The target is the pyrroloquinoline quinone biosynthesis peptide chaperone PqqD from Deinococcus.

Target sequence: MSLHLYRGARLRYDRTREQHVLLRAEEVTELNATAFEILSLCDGRSDAAVVAELLTRYPQADPAELAADVAEFLAEAQASQWIQRTEGTP

Starting nanobody, numbered sequentially along the chain: QVQLQESGGGLVQAGGSLRLSCAASGRTFSDYAMGWFRQAPGKEREFVATVSRSGGYTVYADFVKGRFTLSRDNAKNMVYLQMNSLKPEDTAVYYCGAREGSIFLAGWPRYYYWGQGTQVTVSS

Every structure and effect on binding here is computed, presumably a reasonable guess, and none has been measured.

The first mutant combines S54R in the nanobody's CDR2 with S102M in CDR3. S54 hydrogen-bonds to the target's E65, while S102 sits against the target's D69 and E72 and hydrogen-bonds to both. Predicted binding is reduced, and the mutant has no reliable docked position. Both new side chains are much longer than serine, so either could crowd a close polar fit. The starting design remains the parent.

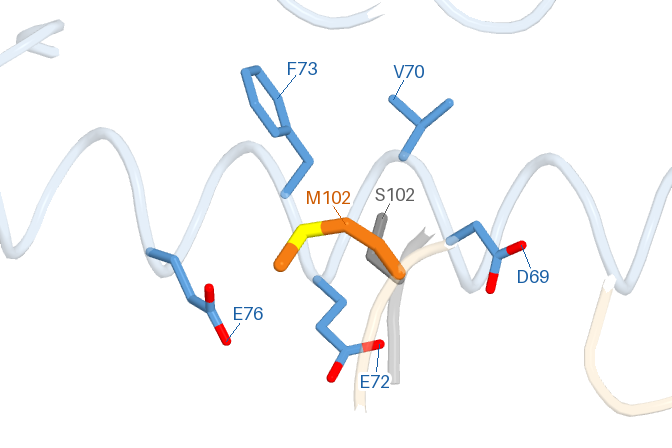
S102M near the target's D69, E72 and F73, with the old side chain gray, the new one orange and target residues blue. Here and below, any dashes link polar atoms that lie close in one sampled model; a bond that most other predictions lack is treated as absent in the text.

F104Y edits a CDR3 ring that nestles among the target's T34, I38, L66, D69, V70 and F73. This is expected to hurt, and the binder's placement becomes uncertain. Tyrosine adds only a hydroxyl, but a snug, mostly hydrophobic pocket probably offers it neither room nor a good partner.

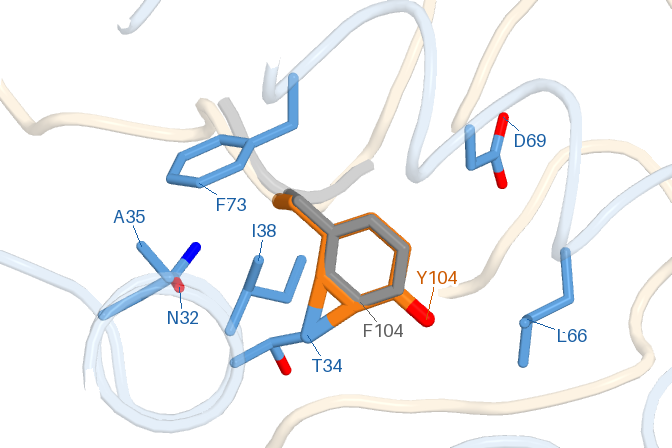
F104Y among the target's T34, I38, L66, D69 and F73.

Next come R53H and Y111T. In CDR2, R53 forms salt bridges with the target's E65 and D69, whereas Y111 in CDR3 has no lasting contact. The mutant is predicted to bind more weakly, with no convincing pose. Histidine is shorter than arginine and mostly neutral, which makes lost salt bridges the likely cause, though Y111T may contribute.

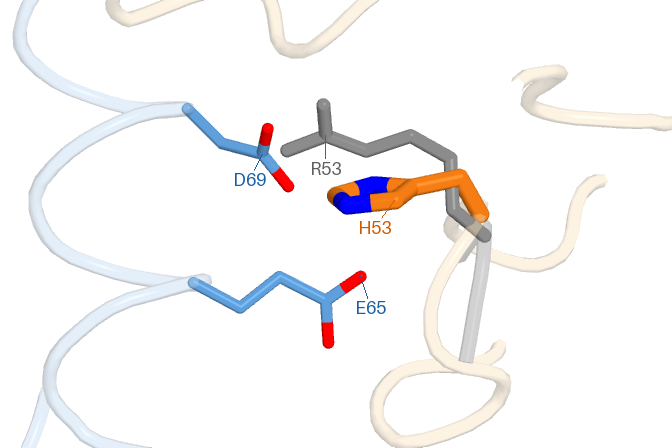
R53H laid onto the parent's pose, beside the target's E65 and D69.

T58A and E100L change a CDR2 threonine with no stable target contact and a CDR3 glutamate that grazes the target's E72. Predicted binding is improved, and this mutant becomes the parent. The binder's A58 just brushes the target's Y58, and L100 makes no regular contact. Nearby, R53 lets go of the target's E65 and gains a salt bridge to E72, while F104 loses touch with the target's L66. Removing a negative charge near an acidic surface plausibly helps, but the two edits are not tested apart.

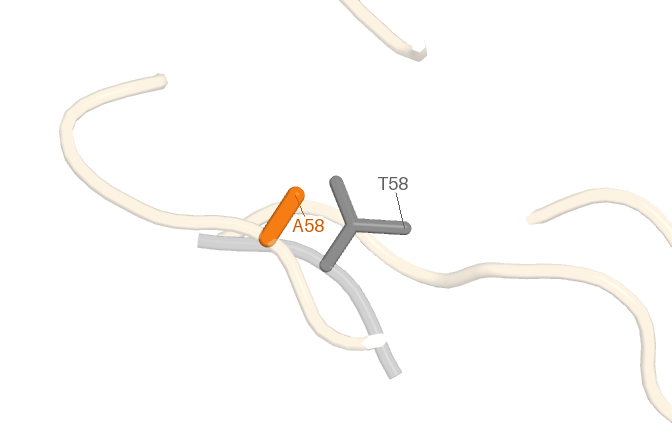
T58A, with no target residue close enough to draw.

G101D puts aspartate in place of a CDR3 glycine that lightly touches the target's E72. The edit is predicted to weaken binding sharply, leaving no dependable pose. The loop may need glycine's small size or flexible backbone here, and a negative charge beside E72 would add repulsion.

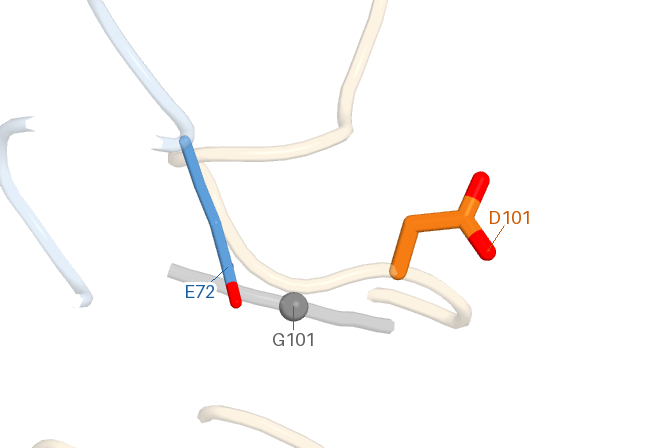
G101D laid onto the parent's pose, next to the target's E72.

Y111K replaces the CDR3 tyrosine that has no steady hold on the target. It is expected to help, and is carried forward. K111 makes no steady contact either, so contacts do not explain the gain. One possibility is that the added positive charge suits the acidic target from a distance.

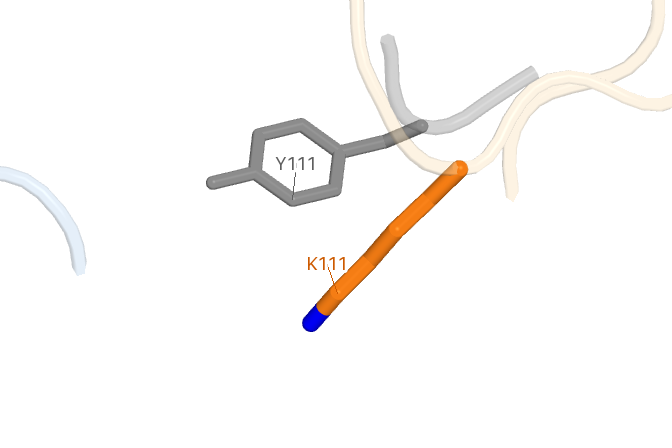
Y111K, with no target residue within drawing range.

In the parent, S52 of CDR2 hydrogen-bonds to the target's E65, and the next mutant carries S52Y. Predicted binding is greatly reduced, and the complex no longer settles into a clear arrangement. A large ring probably cannot fit where the serine approaches the target's helix.

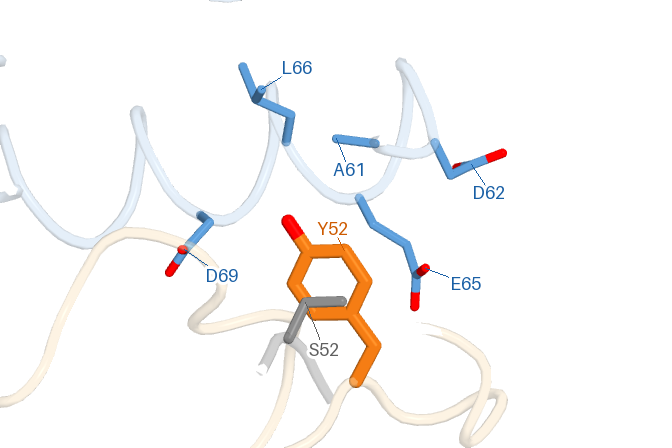
S52Y near the target's A61, D62, E65, L66 and D69.

F104Y returns, this time with W108F. F104 lies against the target's T34, I38, L54, D69, V70 and F73, and W108, also in CDR3, rests on the target's A35, F73 and W82. The pair is predicted to bind far more weakly and cannot be placed with confidence. F104Y was already unfavorable alone, so this says little about W108F.

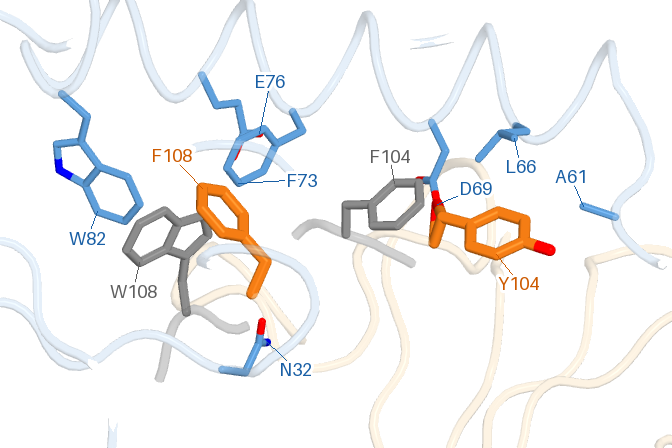
F104Y and W108F, with target residues including L66, D69, F73 and W82.

Another mutant pairs W108F with G107N. The tryptophan contacts the target's A35, F73 and W82, and the neighboring glycine makes a backbone hydrogen bond to the target's T34. Predicted binding is greatly improved, making this the new parent.

N107 hydrogen-bonds to the backbone of the target's E30 and N32 and to the N32 side chain, and it lies against L31, N32, A35 and W82. F108 keeps the target's F73 and W82 and now reaches E76, while the binder's F47 and A106 both pick up the target's T34. Asparagine's amide can both donate and accept hydrogen bonds, which suits an exposed stretch of backbone. The smaller ring at 108 may make room for it, although neither edit is tested alone.

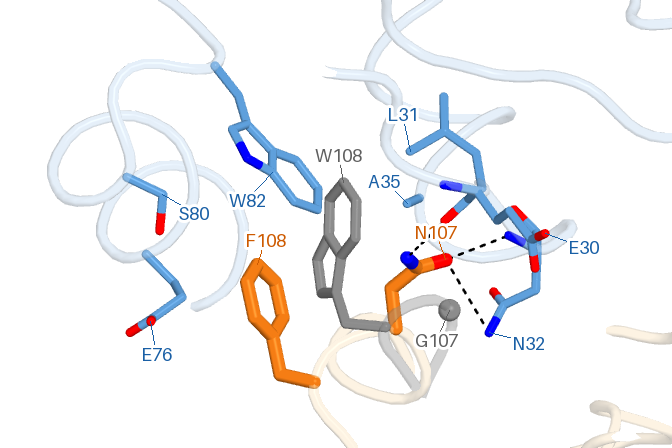
G107N and W108F beside the target's E30, L31, N32, A35, E76 and W82.

Back in CDR2, the edits are Y57N and A58Y. The binder's Y57 leans on the target's Y58, A61 and L66 and hydrogen-bonds to D69, while the binder's A58 only skims the target's Y58. Together the edits are expected to hurt badly, and no trustworthy pose emerges. Asparagine probably cannot replace the ring's surface and reach, and the new tyrosine next door may be too bulky.

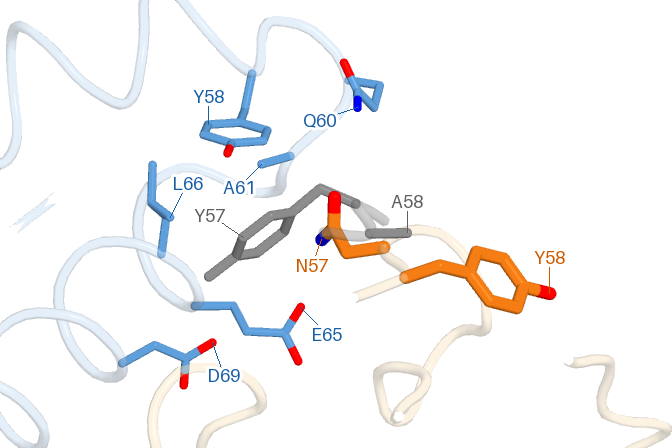
Y57N and A58Y facing the target's Y58, A61, E65, L66 and D69.

S102A and I103Y alter adjacent CDR3 residues. S102 hydrogen-bonds to the target's D69 backbone and to E72, and I103 rests against D69. The mutant is predicted to bind much more weakly, with its docking left in doubt. Alanine lacks the hydroxyl that holds the target's backbone, and tyrosine may overfill the space beside it. Either could be responsible.

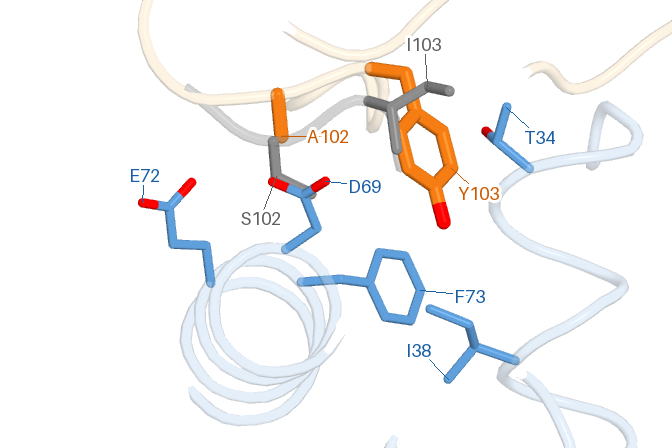
S102A and I103Y laid onto the parent's pose, near the target's T34, D69, E72 and F73.

L105R changes a CDR3 leucine that sits on the target's F73 and E76. Despite the acidic neighbor, it is predicted to weaken binding severely, and the binder finds no settled position. Leucine's compact hydrophobic shape over F73 seems to matter more than a possible salt bridge.

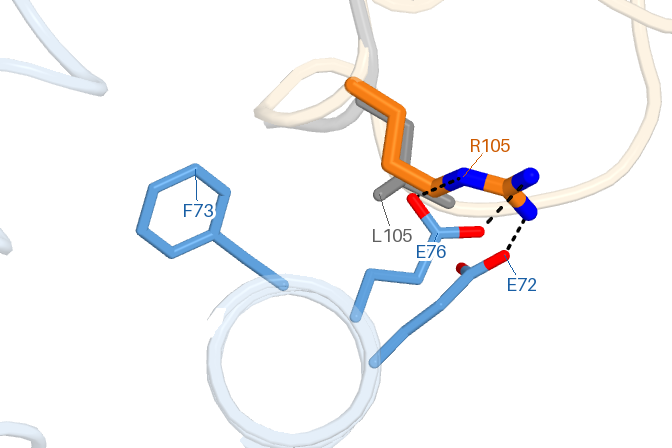
L105R beside the target's E72, F73 and E76.

G101N arrives together with I103V. In the parent, G101 grazes the target's D69 and E72, and I103 presses on D69. Predicted binding is much reduced. N101 now lies against E72, while V103 only brushes the target's T34 and D69. F104 regains the target's L66, but N107 loses its packing against the target's N32. Valine may be too short, and the result also fits the idea that even a neutral side chain at 101 disturbs the loop.

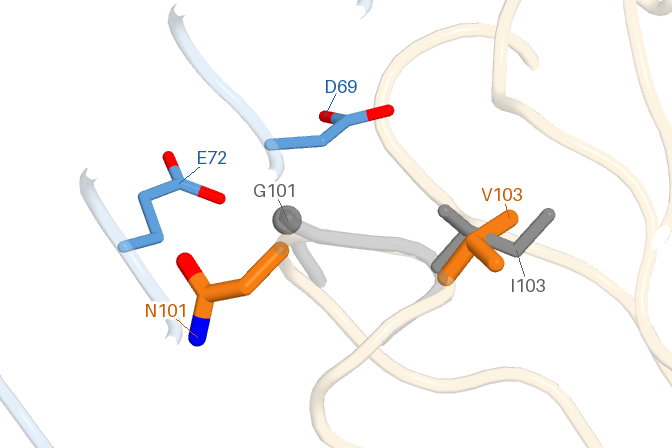
I103V and G101N near the target's D69 and E72.

G56R adds a long, charged side chain to a CDR2 glycine that has only glancing contact with the target's Q60 and A61. Predicted binding is essentially unchanged, and the parent stays. R56 hydrogen-bonds to the Q60 backbone and lies along the target's A61 and D62. These contacts are at the rim, where they may only offset the cost of pinning down a flexible side chain.

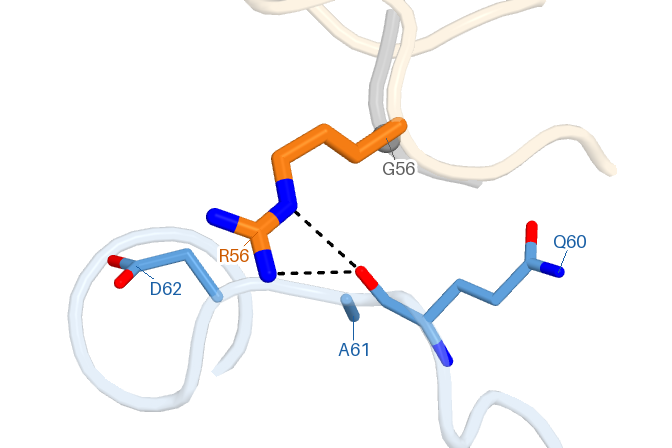
G56R alongside the target's Q60, A61 and D62.

I103F and F108I move an aromatic ring within CDR3. I103 touches the target's D69, and F108 covers the target's F73, E76 and W82. The swap is expected to hurt considerably. F103 still touches D69, but I108 has no consistent contact, and the binder's F47, V59 and A106 lose interactions with the target's T34, A33 and N32, respectively. The missing ring at 108 is the likelier cause, though I103F cannot be excluded.

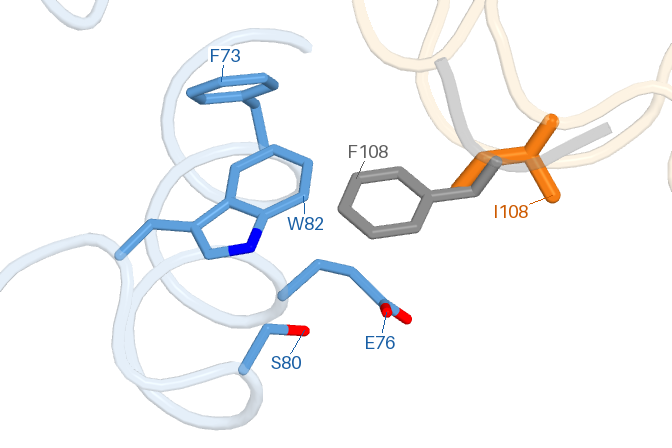
F108I near the target's F73, E76, S80 and W82.

The next mutant carries S54A and N107S. S54 holds the target's E65 through both backbone and side chain, and N107 hydrogen-bonds to the target's E30 and N32 while touching L31, A35 and W82. It is predicted to bind far more weakly.

A54 keeps only the backbone bond. S107 retains L31 and the hydrogen bonds to N32 but no longer reaches E30, A35 or W82. The binder's S52, G56 and Y57 gain contacts with E65, while its F47 slips off the target's N32 and T34 and its Y57 leaves the target's Y58. Serine looks too short for the site at 107, although the hydroxyl lost at 54 may share the blame.

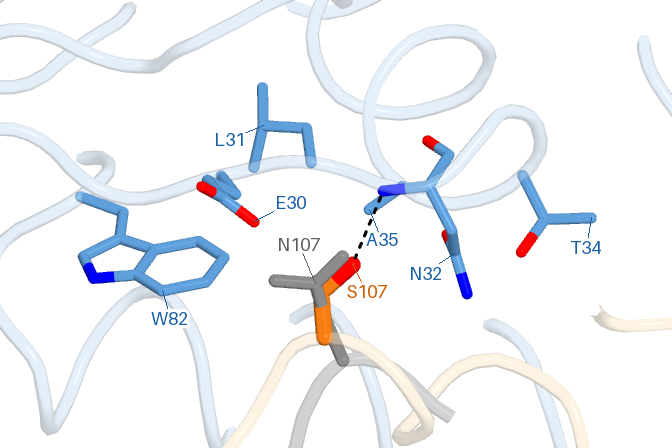
N107S among the target's E30, L31, N32, A35 and W82.

G101E and F108L revisit the glycine that skims the target's D69 and E72 and the ring that lies on the target's F73, E76 and W82. Predicted binding is drastically reduced, with no credible pose. Glutamate brings bulk and negative charge to a spot flanked by acids, and leucine lacks a flat aromatic face, so both edits are suspects.

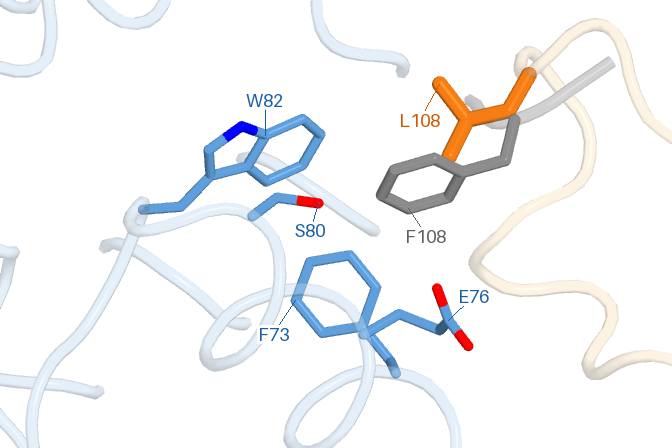
F108L next to the target's F73, E76, S80 and W82.

The best design overall carries T58A, E100L, G107N, W108F and Y111K. It has a confidently modelled interface and is predicted to bind much more tightly than the starting nanobody.

Final sequence: QVQLQESGGGLVQAGGSLRLSCAASGRTFSDYAMGWFRQAPGKEREFVATVSRSGGYAVYADFVKGRFTLSRDNAKNMVYLQMNSLKPEDTAVYYCGARLGSIFLANFPRKYYWGQGTQVTVSS

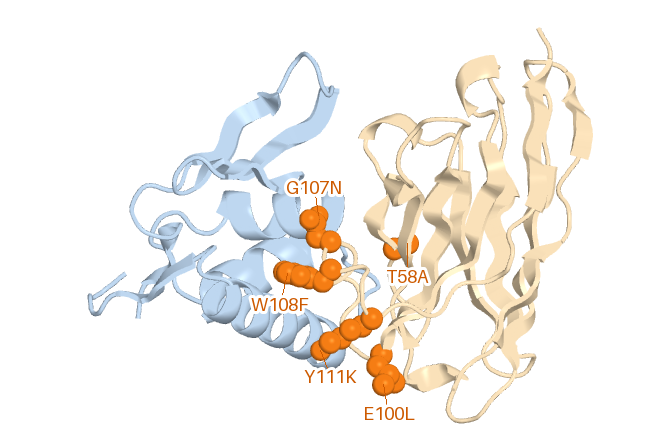
The final complex, with the target pale blue, the binder pale orange and the side chains that differ from the start as orange spheres.

Against this target, the predictions favor a CDR3 with closely fitted hydrophobic side chains: phenylalanine at 104 in the pocket lined by the target's T34, I38, V70 and F73, leucine at 105 over F73, and an aromatic ring at 108 against F73 and W82. Next to that ring, they favor asparagine at 107 to pair with the target's backbone at E30 and N32. That combination of N107 and F108 gives the largest predicted gain.

Along the acidic helix bearing the target's E65, D69 and E72, the preferred binder has arginine at 53 for salt bridges, small hydrogen-bonding serines at 52, 54 and 102, tyrosine at 57 and isoleucine at 103, with glycine kept at 101. Much of that evidence comes from paired edits, so the individual preferences are less certain.

The predictions argue against a hydroxyl on the ring at 104, bulk at 52, a non-aromatic residue at 108 and acids near the target's E72. Less negative charge on the binder appears useful at the margins, as at 100 and 111, but positive charge is no general remedy: arginine brings no predicted benefit at 56 and is expected to hurt badly at 105.